POP5, here from hagfish (Myxinidae), poses a mixed chemical problem at this site: aromatic and aliphatic side chains on its strands and helices lie among arginines, lysines and polar groups. A binder has to cover the greasy parts without burying an unpaired charge.

Target sequence: MVRLKNRYVLCVVRGGDLALRALSPSAVHKTLSHTLQAQHGVYGQARCLIGMTVFYVNMKTGVVIVRVRKDSLSLLSSALPFVSNVGYPPNRVPCHLQTLHVGGSIRSCQKFLIEYHRKTLQSQLAACVTNEERQRVRAAITSTCFSIGPDKDVDADLDLGSD

Starting minibinder, 67 residues: SPSSEESRARFEAAKRIAREAIERGDKERAFRATEEMADIIEESDDFSDEDARTALYLNEQAFERLS

Structure prediction before any mutation:
């Protein structure tokens, strides 16, 4: 028996807190439906909507996963860059969707998202450590200013604080 | 492959660990636990769309709480 093949398109909503607050599966589905019609006409819209589901929405992270039939992936993916807002009339909020990953399974999307978030947290932690080291160097310079003697080479110490 | 009952038990255990880790702010443990949930789902056909959504929400909760 031939199984229907699906694709999962993982996107992040960009547009600020108001755009995130407007997110819901139905709001995203309506936005995608309108955009598909504008880009591909009523017939192309109808073909893509068969089997299209907004599988996952998170209002706090802006992550959206759309499930679509493999045969309709190109219709969806070509329309996504033209999304310019989300929400219900009259309260549509400007936004855009950044496609981060296309997977053949939910597991592929989960694996991508775990690593995506891990990398983001690692970047945030590294920046925090660097700022603390910068503050320590400033404090050391300030505390030695009254002596105006040979100061230590504080630039050499900045290389020691990486995680 | 582990039996359906074993897979469900492992999944529920990983879910509990993820929730406890999120509550304590232990981000790496939370990420490892949600990764285990996803691996279990891939190893078995016994898991629903809702189980997959739960794993996604918990991973994102860990990120959102800690970012």
């Amino acid at each position: 028996m031939v199984r229907l093949k699906n694709r999962y398109v993982l996107c992040v909503v960009r547009g600020g807190d108001l755009a995130l607050r407007a997110l819901s599966p139905s709001a995203v589905h309506k936005t995608l439906s309108h955009t598909l019609q504008a880009q591909h006409g009523v017939y192309g819209q109808a073909r893509c909507l068969i089997g299209m589901t907004v599988f996952y929405v998170n209002m706090k992270t802006g992550v959206v996963i759309v499930r679509v039939r493999k045969d309709s992936l190109s219709l969806l993916s070509s329309a996504l860059p033209f999304v310019s807002n989300v929400g219900y009339p009259p309260n549509r909020v400007p936004c855009h969707l950044q496609t981060l990953h296309v997977g053949g399974s939910i597991r592929s999307c989960q694996k991508f998202l775990i690593e995506y978030h891990r990398k983001t947290l690692q970047s945030q932690l590294a920046a925090c450590v660097t700022n603390e080291e910068r503050q320590r160097v400033r404090a050391a310079i300030t505390s030695t200013c009254f002596s105006i003697g040979p100061d230590k080479d504080v630039d050499a110490d900045l290389d020691l604080g990486s995680d | 492959s582990p039996s359906s009952e074993e897979s469900r038990a492992r999944f529920e255990a990983a879910k509990r660990i993820a929730r406890e880790a999120i509550e304590r702010g232990d981000k790496e443990r939370a990420f490892r636990a949600t990764e285990e949930m996803a691996d279990i789902i891939e190893e078995s056909d016994d898991f629903s769309d809702e189980d997959a959504r739960t794993a996604l929400y918990l991973n994102e909760q860990a990120f959102e709480r800690l970012s």

Nothing here is measured in a lab: the structures are computed, and so is every outcome.

The binder's helix 3 runs across the target's strands around Phe55 and Tyr56, while helix 2 faces the target helix carrying Arg107, Ile114 and Arg118. Each trial modifies the working design, the best so far, and is compared with it.

## Trial 1: E28L/F31M/E42D

In helix 2, Glu28 forms a salt bridge with target Arg118, Phe31 lies against target His117 and Arg118, and Glu42 pairs with target Arg107. Under E28L/F31M/E42D, predicted affinity holds about steady, and the working design stays.

Leu28 and Met31 find no stable partner, Asp42 keeps the salt bridge, and binder Ala52 picks up target Ile106. The Arg118 contacts seem dispensable, though gains could be masking losses.

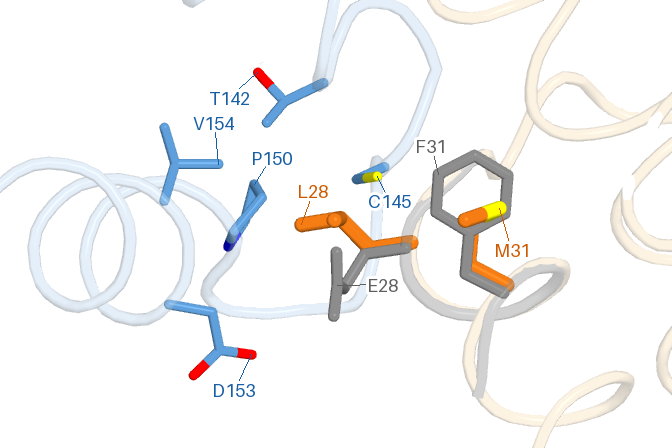
E28L and F31M, old binder overlaid on the new pose, near target Thr142, Cys145 and Pro150; in the close-ups, old side chains are gray, new ones orange and target residues blue. Each close-up shows one of several predicted models, with close polar atoms joined by dashes; the description keeps to bonds found in a majority of the models.

## Trial 2: A38Y

Ala38, in helix 2, sits against target Arg107 and Gln110. In the A38Y variant, the modelled interaction is greatly weakened, and the substitution is dropped.

Tyr38 touches the same two residues, but the pose shifts. There is probably too little room for a ring between these helices.

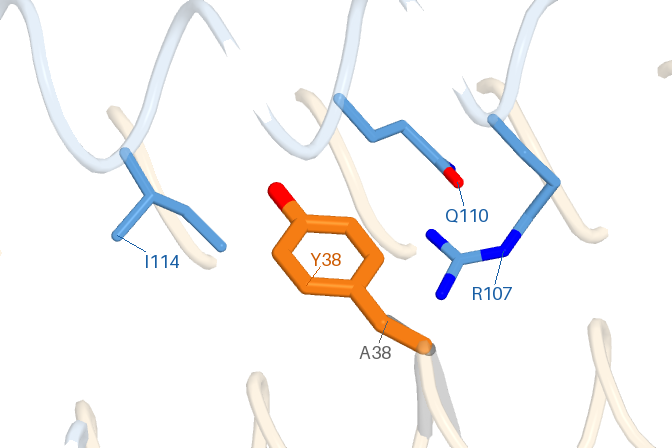
A38Y beside target Arg107, Gln110 and Ile114, old binder overlaid on the new pose.

## Trial 3: N59K

Asn59, in helix 3, rests on target Ile114. Mutant N59K shows diminished predicted binding and is set aside.

Lys59 reaches target Gln110 as well as Ile114, in a different pose. A positive charge likely sits poorly beside an isoleucine on an already basic helix.

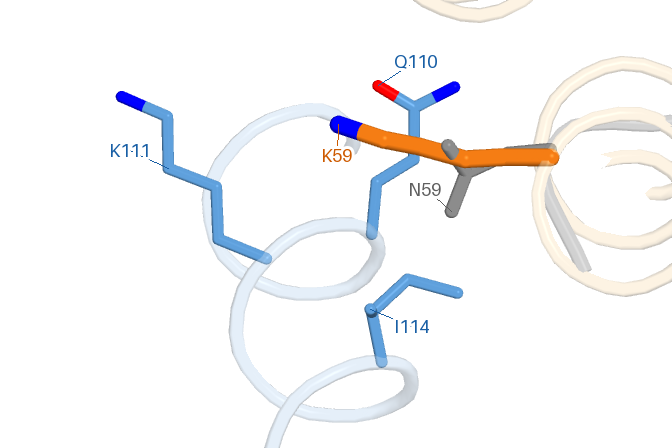
N59K with target Gln110, Lys111 and Ile114, old binder overlaid on the new pose.

## Trial 4: S67Q

The binder's last residue, Ser67, only grazes target Leu121 and Gln124. Under S67Q, computed affinity goes up, and this becomes the working design.

Gln67 is just as marginal, so its own contacts don't explain the gain. Elsewhere, binder Ala52 meets target Ile106 and the backbone of binder Ala55 hydrogen-bonds to target Gln110, hinting at a reseating of helix 3.

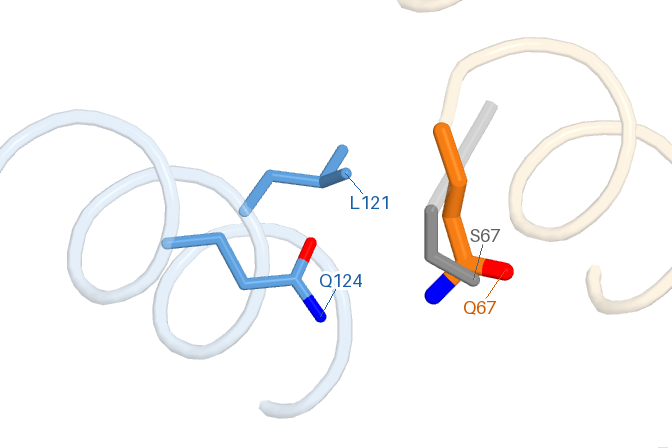
S67Q next to target Leu121 and Gln124.

## Trial 5: K27F/E35M/A38G

Along helix 2, Lys27 touches target Leu121, Glu35 contacts target Ile114 and forms a salt bridge with Lys111, and Ala38 meets target Arg107 and Gln110. In the K27F/E35M/A38G variant, the predicted interaction is strengthened, and all three substitutions are carried forward.

Met35 spreads across target Arg107, Gln110, Lys111 and Ile114, while Phe27 only brushes Ser143 and Gly38 hardly reaches Gln110. Binder Glu28 and Phe31 leave target Arg118 for Phe146, with Phe31 also gaining Thr144, and binder Glu42 stops packing against Arg107. Methionine may suit the carbon-rich stems of these side chains, and glycine may make room, but the credit cannot be divided.

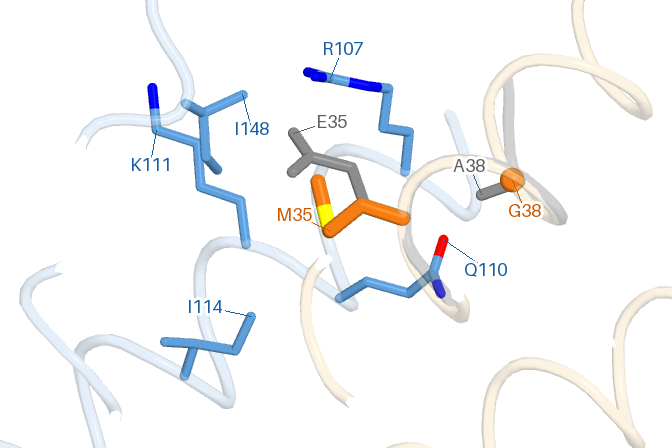
E35M and A38G among target Arg107, Gln110, Lys111 and Ile114, old binder overlaid on the new pose.

## Trial 6: R32K

Arg32, in helix 2, leans on target Phe146. Mutant R32K roughly preserves predicted binding and is not adopted.

Lys32 makes the same contact, and binder Glu28 adds target Ser143. Either long, basic side chain can apparently cover the ring.

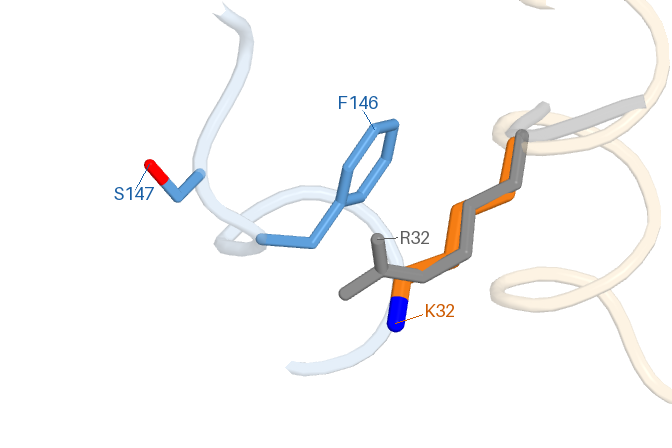
R32K near target Phe146 and Ser147.

## Trial 7: N59L/E64L

In helix 3, Asn59 still rests on target Ile114, and Glu64 forms a salt bridge with target Lys60. Under N59L/E64L, predicted affinity goes up, giving a new working design.

Leu59 covers target Gln110 and Ile114, and Leu64 lies against target Lys60 and Thr61. The salt bridge goes, as do binder Met35's contact with Lys111 and binder Glu42's hydrogen bond to Ser105. Nonpolar packing plausibly outweighs these losses, though neither leucine is tested alone. Lys59 reached the same two partners in trial 3, suggesting that chemistry matters more than reach.

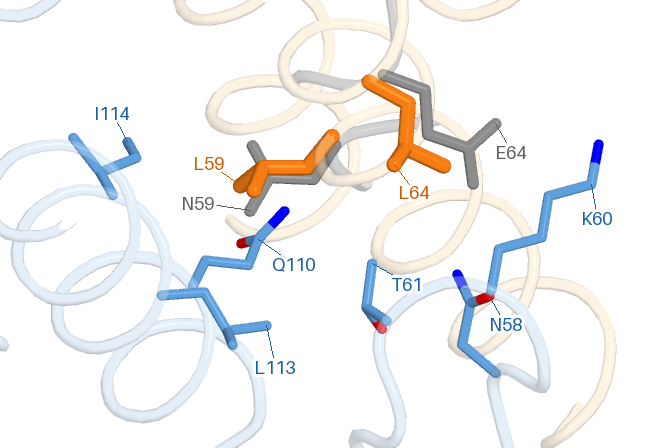
N59L and E64L with target Lys60, Thr61, Gln110 and Ile114.

## Trial 8: F63H

Phe63, late in helix 3, contacts target Ile114, His117, Leu121 and Thr144. In the F63H variant, the modelled interaction is essentially preserved, so Phe63 stays.

His63 touches only His117, but also hydrogen-bonds to it. That bond may compensate for the lost packing.

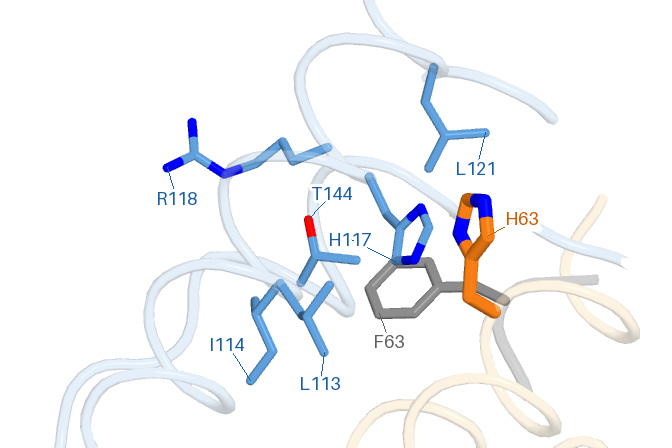
F63H among target Ile114, His117, Leu121 and Thr144.

## Trial 9: M35T/D49W/A52V

Met35 covers target Arg107, Gln110 and Ile114. Early in helix 3, Asp49 touches target Phe55 and pairs with Arg67, and Ala52 sits against target Phe55 and Ile106. Mutant M35T/D49W/A52V has sharply diminished predicted binding and is discarded.

Thr35 touches only target Phe146, Trp49 meets Phe55 and Arg67 without a salt bridge, and Val52 keeps alanine's partners. Binder Asp39 stops packing on target Arg107, and binder Leu56 loses Ile65 and Ile106. The shorter residue at 35, the missing charge at 49 or crowding at 52 could each contribute.

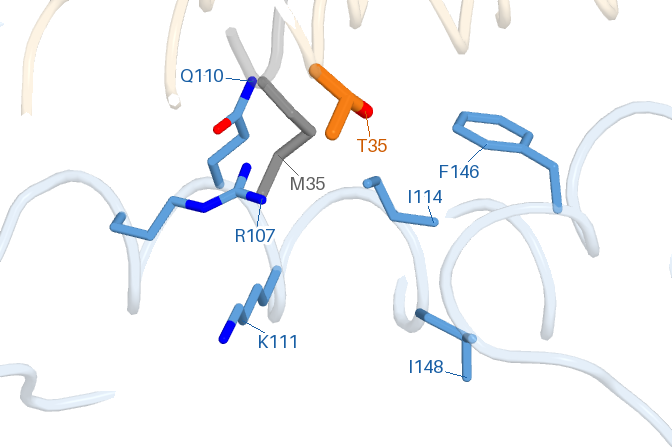
M35T with target Arg107, Gln110, Ile114 and Phe146.

## Trial 10: E42D

Glu42 now makes only glancing contact with target Ser105 and Arg107. Under E42D, computed affinity holds about steady, and the working design is unchanged.

Asp42 lies against target Ser105 and Ile106 and hydrogen-bonds to the backbone of Ile106 and Arg107, while binder Leu56 loses Ile106. Aspartate is well suited to capping the start of a helix, but the gain and loss may cancel.

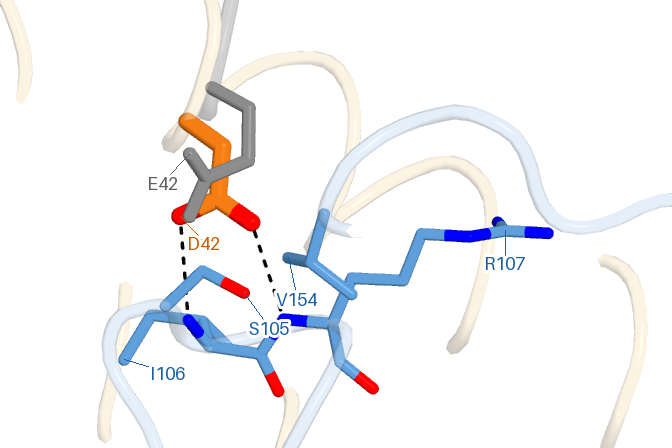
E42D at target Ser105, Ile106 and Arg107.

## Trial 11: F27E/D49I/A52T

Phe27 skims target Ser143, Asp49 contacts target Phe55 and Arg67, and Ala52 touches target Phe55 and Ile106. In the F27E/D49I/A52T variant, the predicted interaction is greatly weakened, and none of the substitutions is kept.

The complex is too uncertain for contacts to be read. As in trial 9, position 49 loses its acid and 52 gains a beta-branched side chain, making both suspects, although Glu27 cannot be cleared.

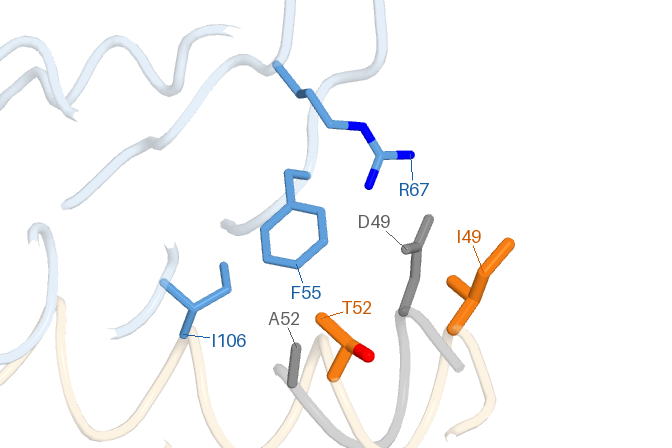
D49I and A52T near target Phe55, Arg67 and Ile106, the variant overlaid on the earlier design's pose.

## Trial 12: F47L

Phe47, in the loop before helix 3, has no lasting contact with the target. Mutant F47L leaves predicted binding about the same and is not taken up.

Leu47 also stays off the interface, which probably explains the indifference.

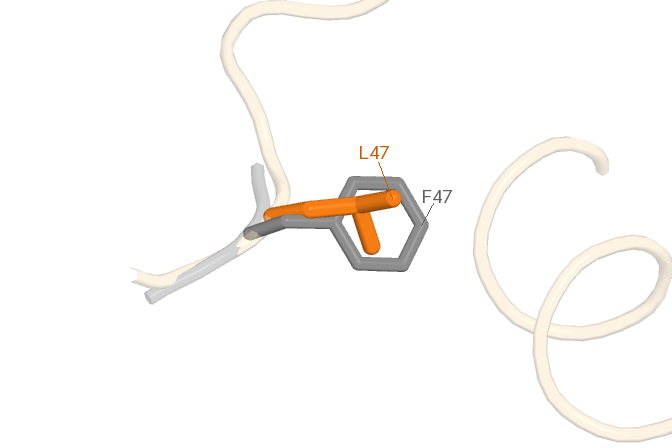
F47L, with no target residue close enough to draw.

## Trial 13: E42W/L59N

Glu42 grazes target Ser105 and Arg107, while Leu59 covers target Gln110 and Ile114. Under E42W/L59N, predicted affinity goes down steeply, so the working design stands.

Trp42 lies against target Arg107, and Asn59 only brushes target Ile114 and His117. Losing leucine's packing is a plausible cost, consistent with trial 7, but replacing an acid with a bulky ring beside Arg107 may also hurt.

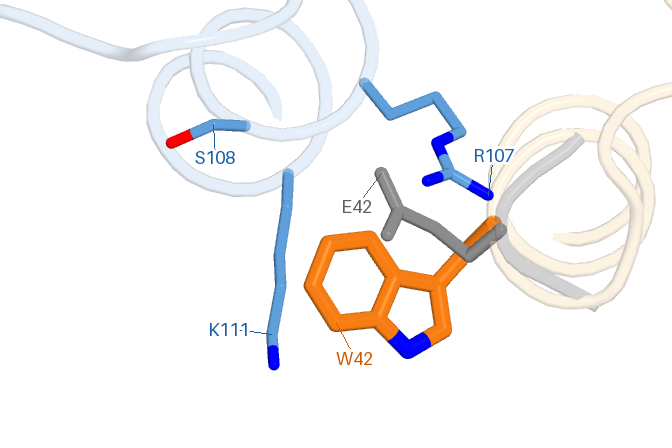
E42W near target Arg107, Ser108 and Lys111, old binder overlaid on the new pose.

## Trial 14: E42A/L56R/L66E

Glu42 sits at the fringe by target Ser105 and Arg107. In helix 3, Leu56 nestles among target Phe55, Tyr56, Ile65 and Ile106, and Leu66 touches target Leu121 and Ala140. In the E42A/L56R/L66E variant, the modelled interaction is severely weakened, and the set is rejected.

No reliable pose emerges. Two leucines on nonpolar surfaces become charged, a likely cause, though the three effects cannot be separated.

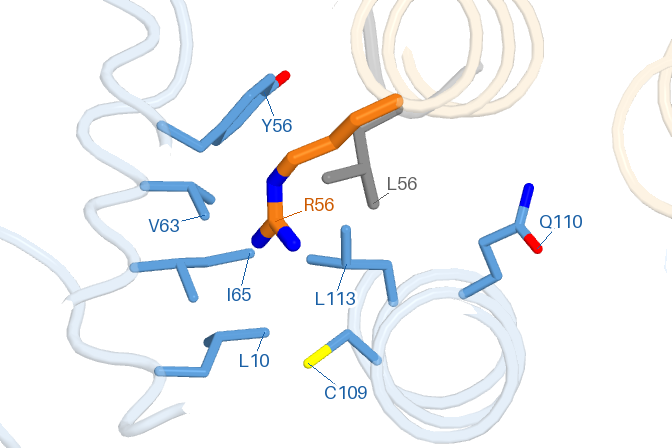
L56R among target Tyr56, Val63, Ile65 and Leu113, the variant overlaid on the earlier design's pose.

## Trial 15: A52P

Ala52 contacts target Phe55 and Ile106. Mutant A52P has roughly preserved predicted binding, and alanine remains.

Pro52 keeps both contacts, and the backbone of binder Leu56 gains a hydrogen bond to target Tyr56. Proline is compact and often tolerated near the start of a helix, which may be why it fits.

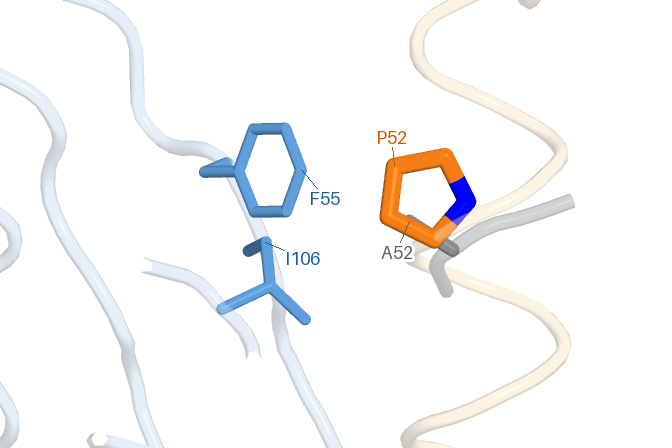
A52P against target Phe55 and Ile106.

## Trial 16: L56E

Binder Leu56 fills the patch formed by target Phe55, Tyr56, Ile65 and Ile106. Under L56E, computed affinity drops sharply, and the substitution is discarded.

The binder no longer settles into a trustworthy pose. This time the substitution stands alone, and the likely penalty is burying a carboxylate among hydrophobic side chains. Arg56 in trial 14 fits the same reading.

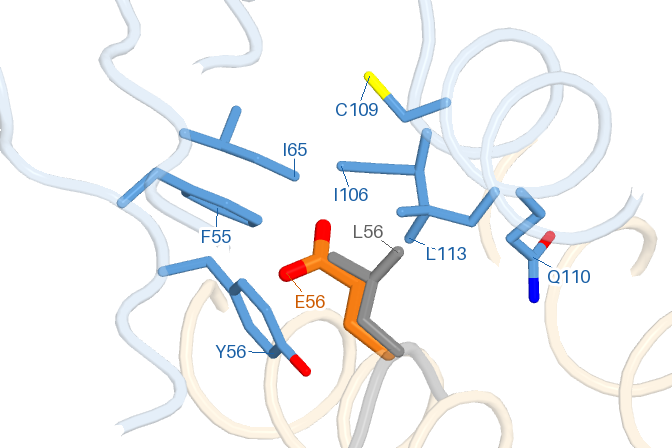
L56E among target Phe55, Tyr56, Ile65 and Ile106, the variant overlaid on the earlier design's pose.

## Trial 17: Y57W

Binder Tyr57, in helix 3, lies on target Tyr56 and hydrogen-bonds to the backbone of target Val57. In the Y57W variant, the predicted interaction is about preserved, and tyrosine is retained.

Trp57 trades those contacts for packing on target Asn58, and binder Glu42 regains its hydrogen bond to Ser105. This strand edge appears to accept either aromatic.

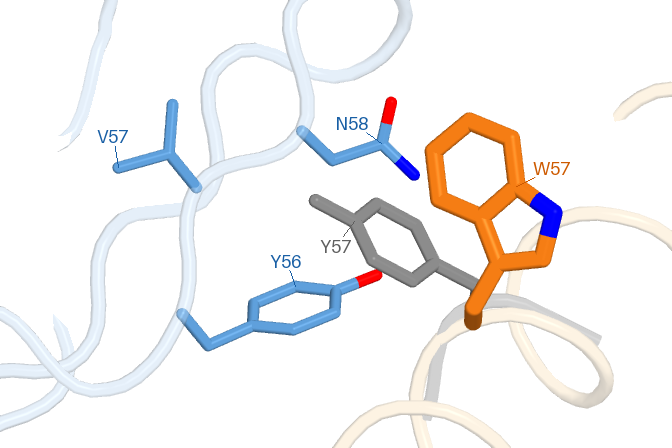
Y57W beside target Tyr56, Val57 and Asn58.

## What this target wants

The best design overall comes from trial 7 and carries K27F/E35M/A38G/N59L/E64L/S67Q. Its modelled interface is confident, and it is predicted to bind far better than the start.

Final sequence: SPSSEESRARFEAAKRIAREAIERGDFERAFRATMEMGDIIEESDDFSDEDARTALYLLEQAFLRLQ

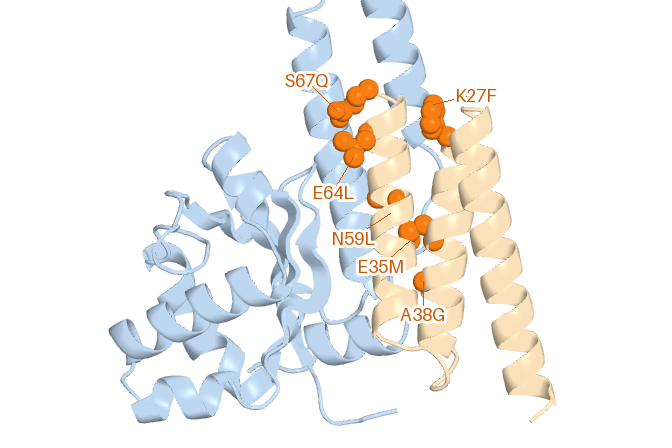
The final complex, with the target pale blue, the binder pale orange and side chains that differ from the start as orange spheres.

The predictions favor a hydrophobic stripe along helix 3. The clearest case is Leu56, on target Phe55, Tyr56, Ile65 and Ile106. Leu59 on target Ile114 and Leu64 on target Lys60 and Thr61 are favored as a pair, and Leu66 covers target Leu121 and Ala140. Position 52 accepts compact alanine or proline, and 57 and 63 each accept more than one aromatic. On helix 2, the favored combination is a long, nonpolar Met35 with a tiny residue at 38, while Phe31 and Arg32 cover target Phe146.

Polar contacts frame this packing. Binder Asp39 pairs with target Arg107, Asp49 with target Arg67, and Glu60 hydrogen-bonds to target Tyr56, Asn58, Thr61 and His117. They look worth keeping, though 39 and 60 are never varied and 49 changes only in company. Either acid serves at 42, and glutamine is favored over serine at 67 for unclear reasons.

The predictions argue against a charge at 56, lysine at 59 and a large ring at 38. More tentatively, they disfavor removing the acid at 42 or 49 and placing a beta-branched side chain at 52.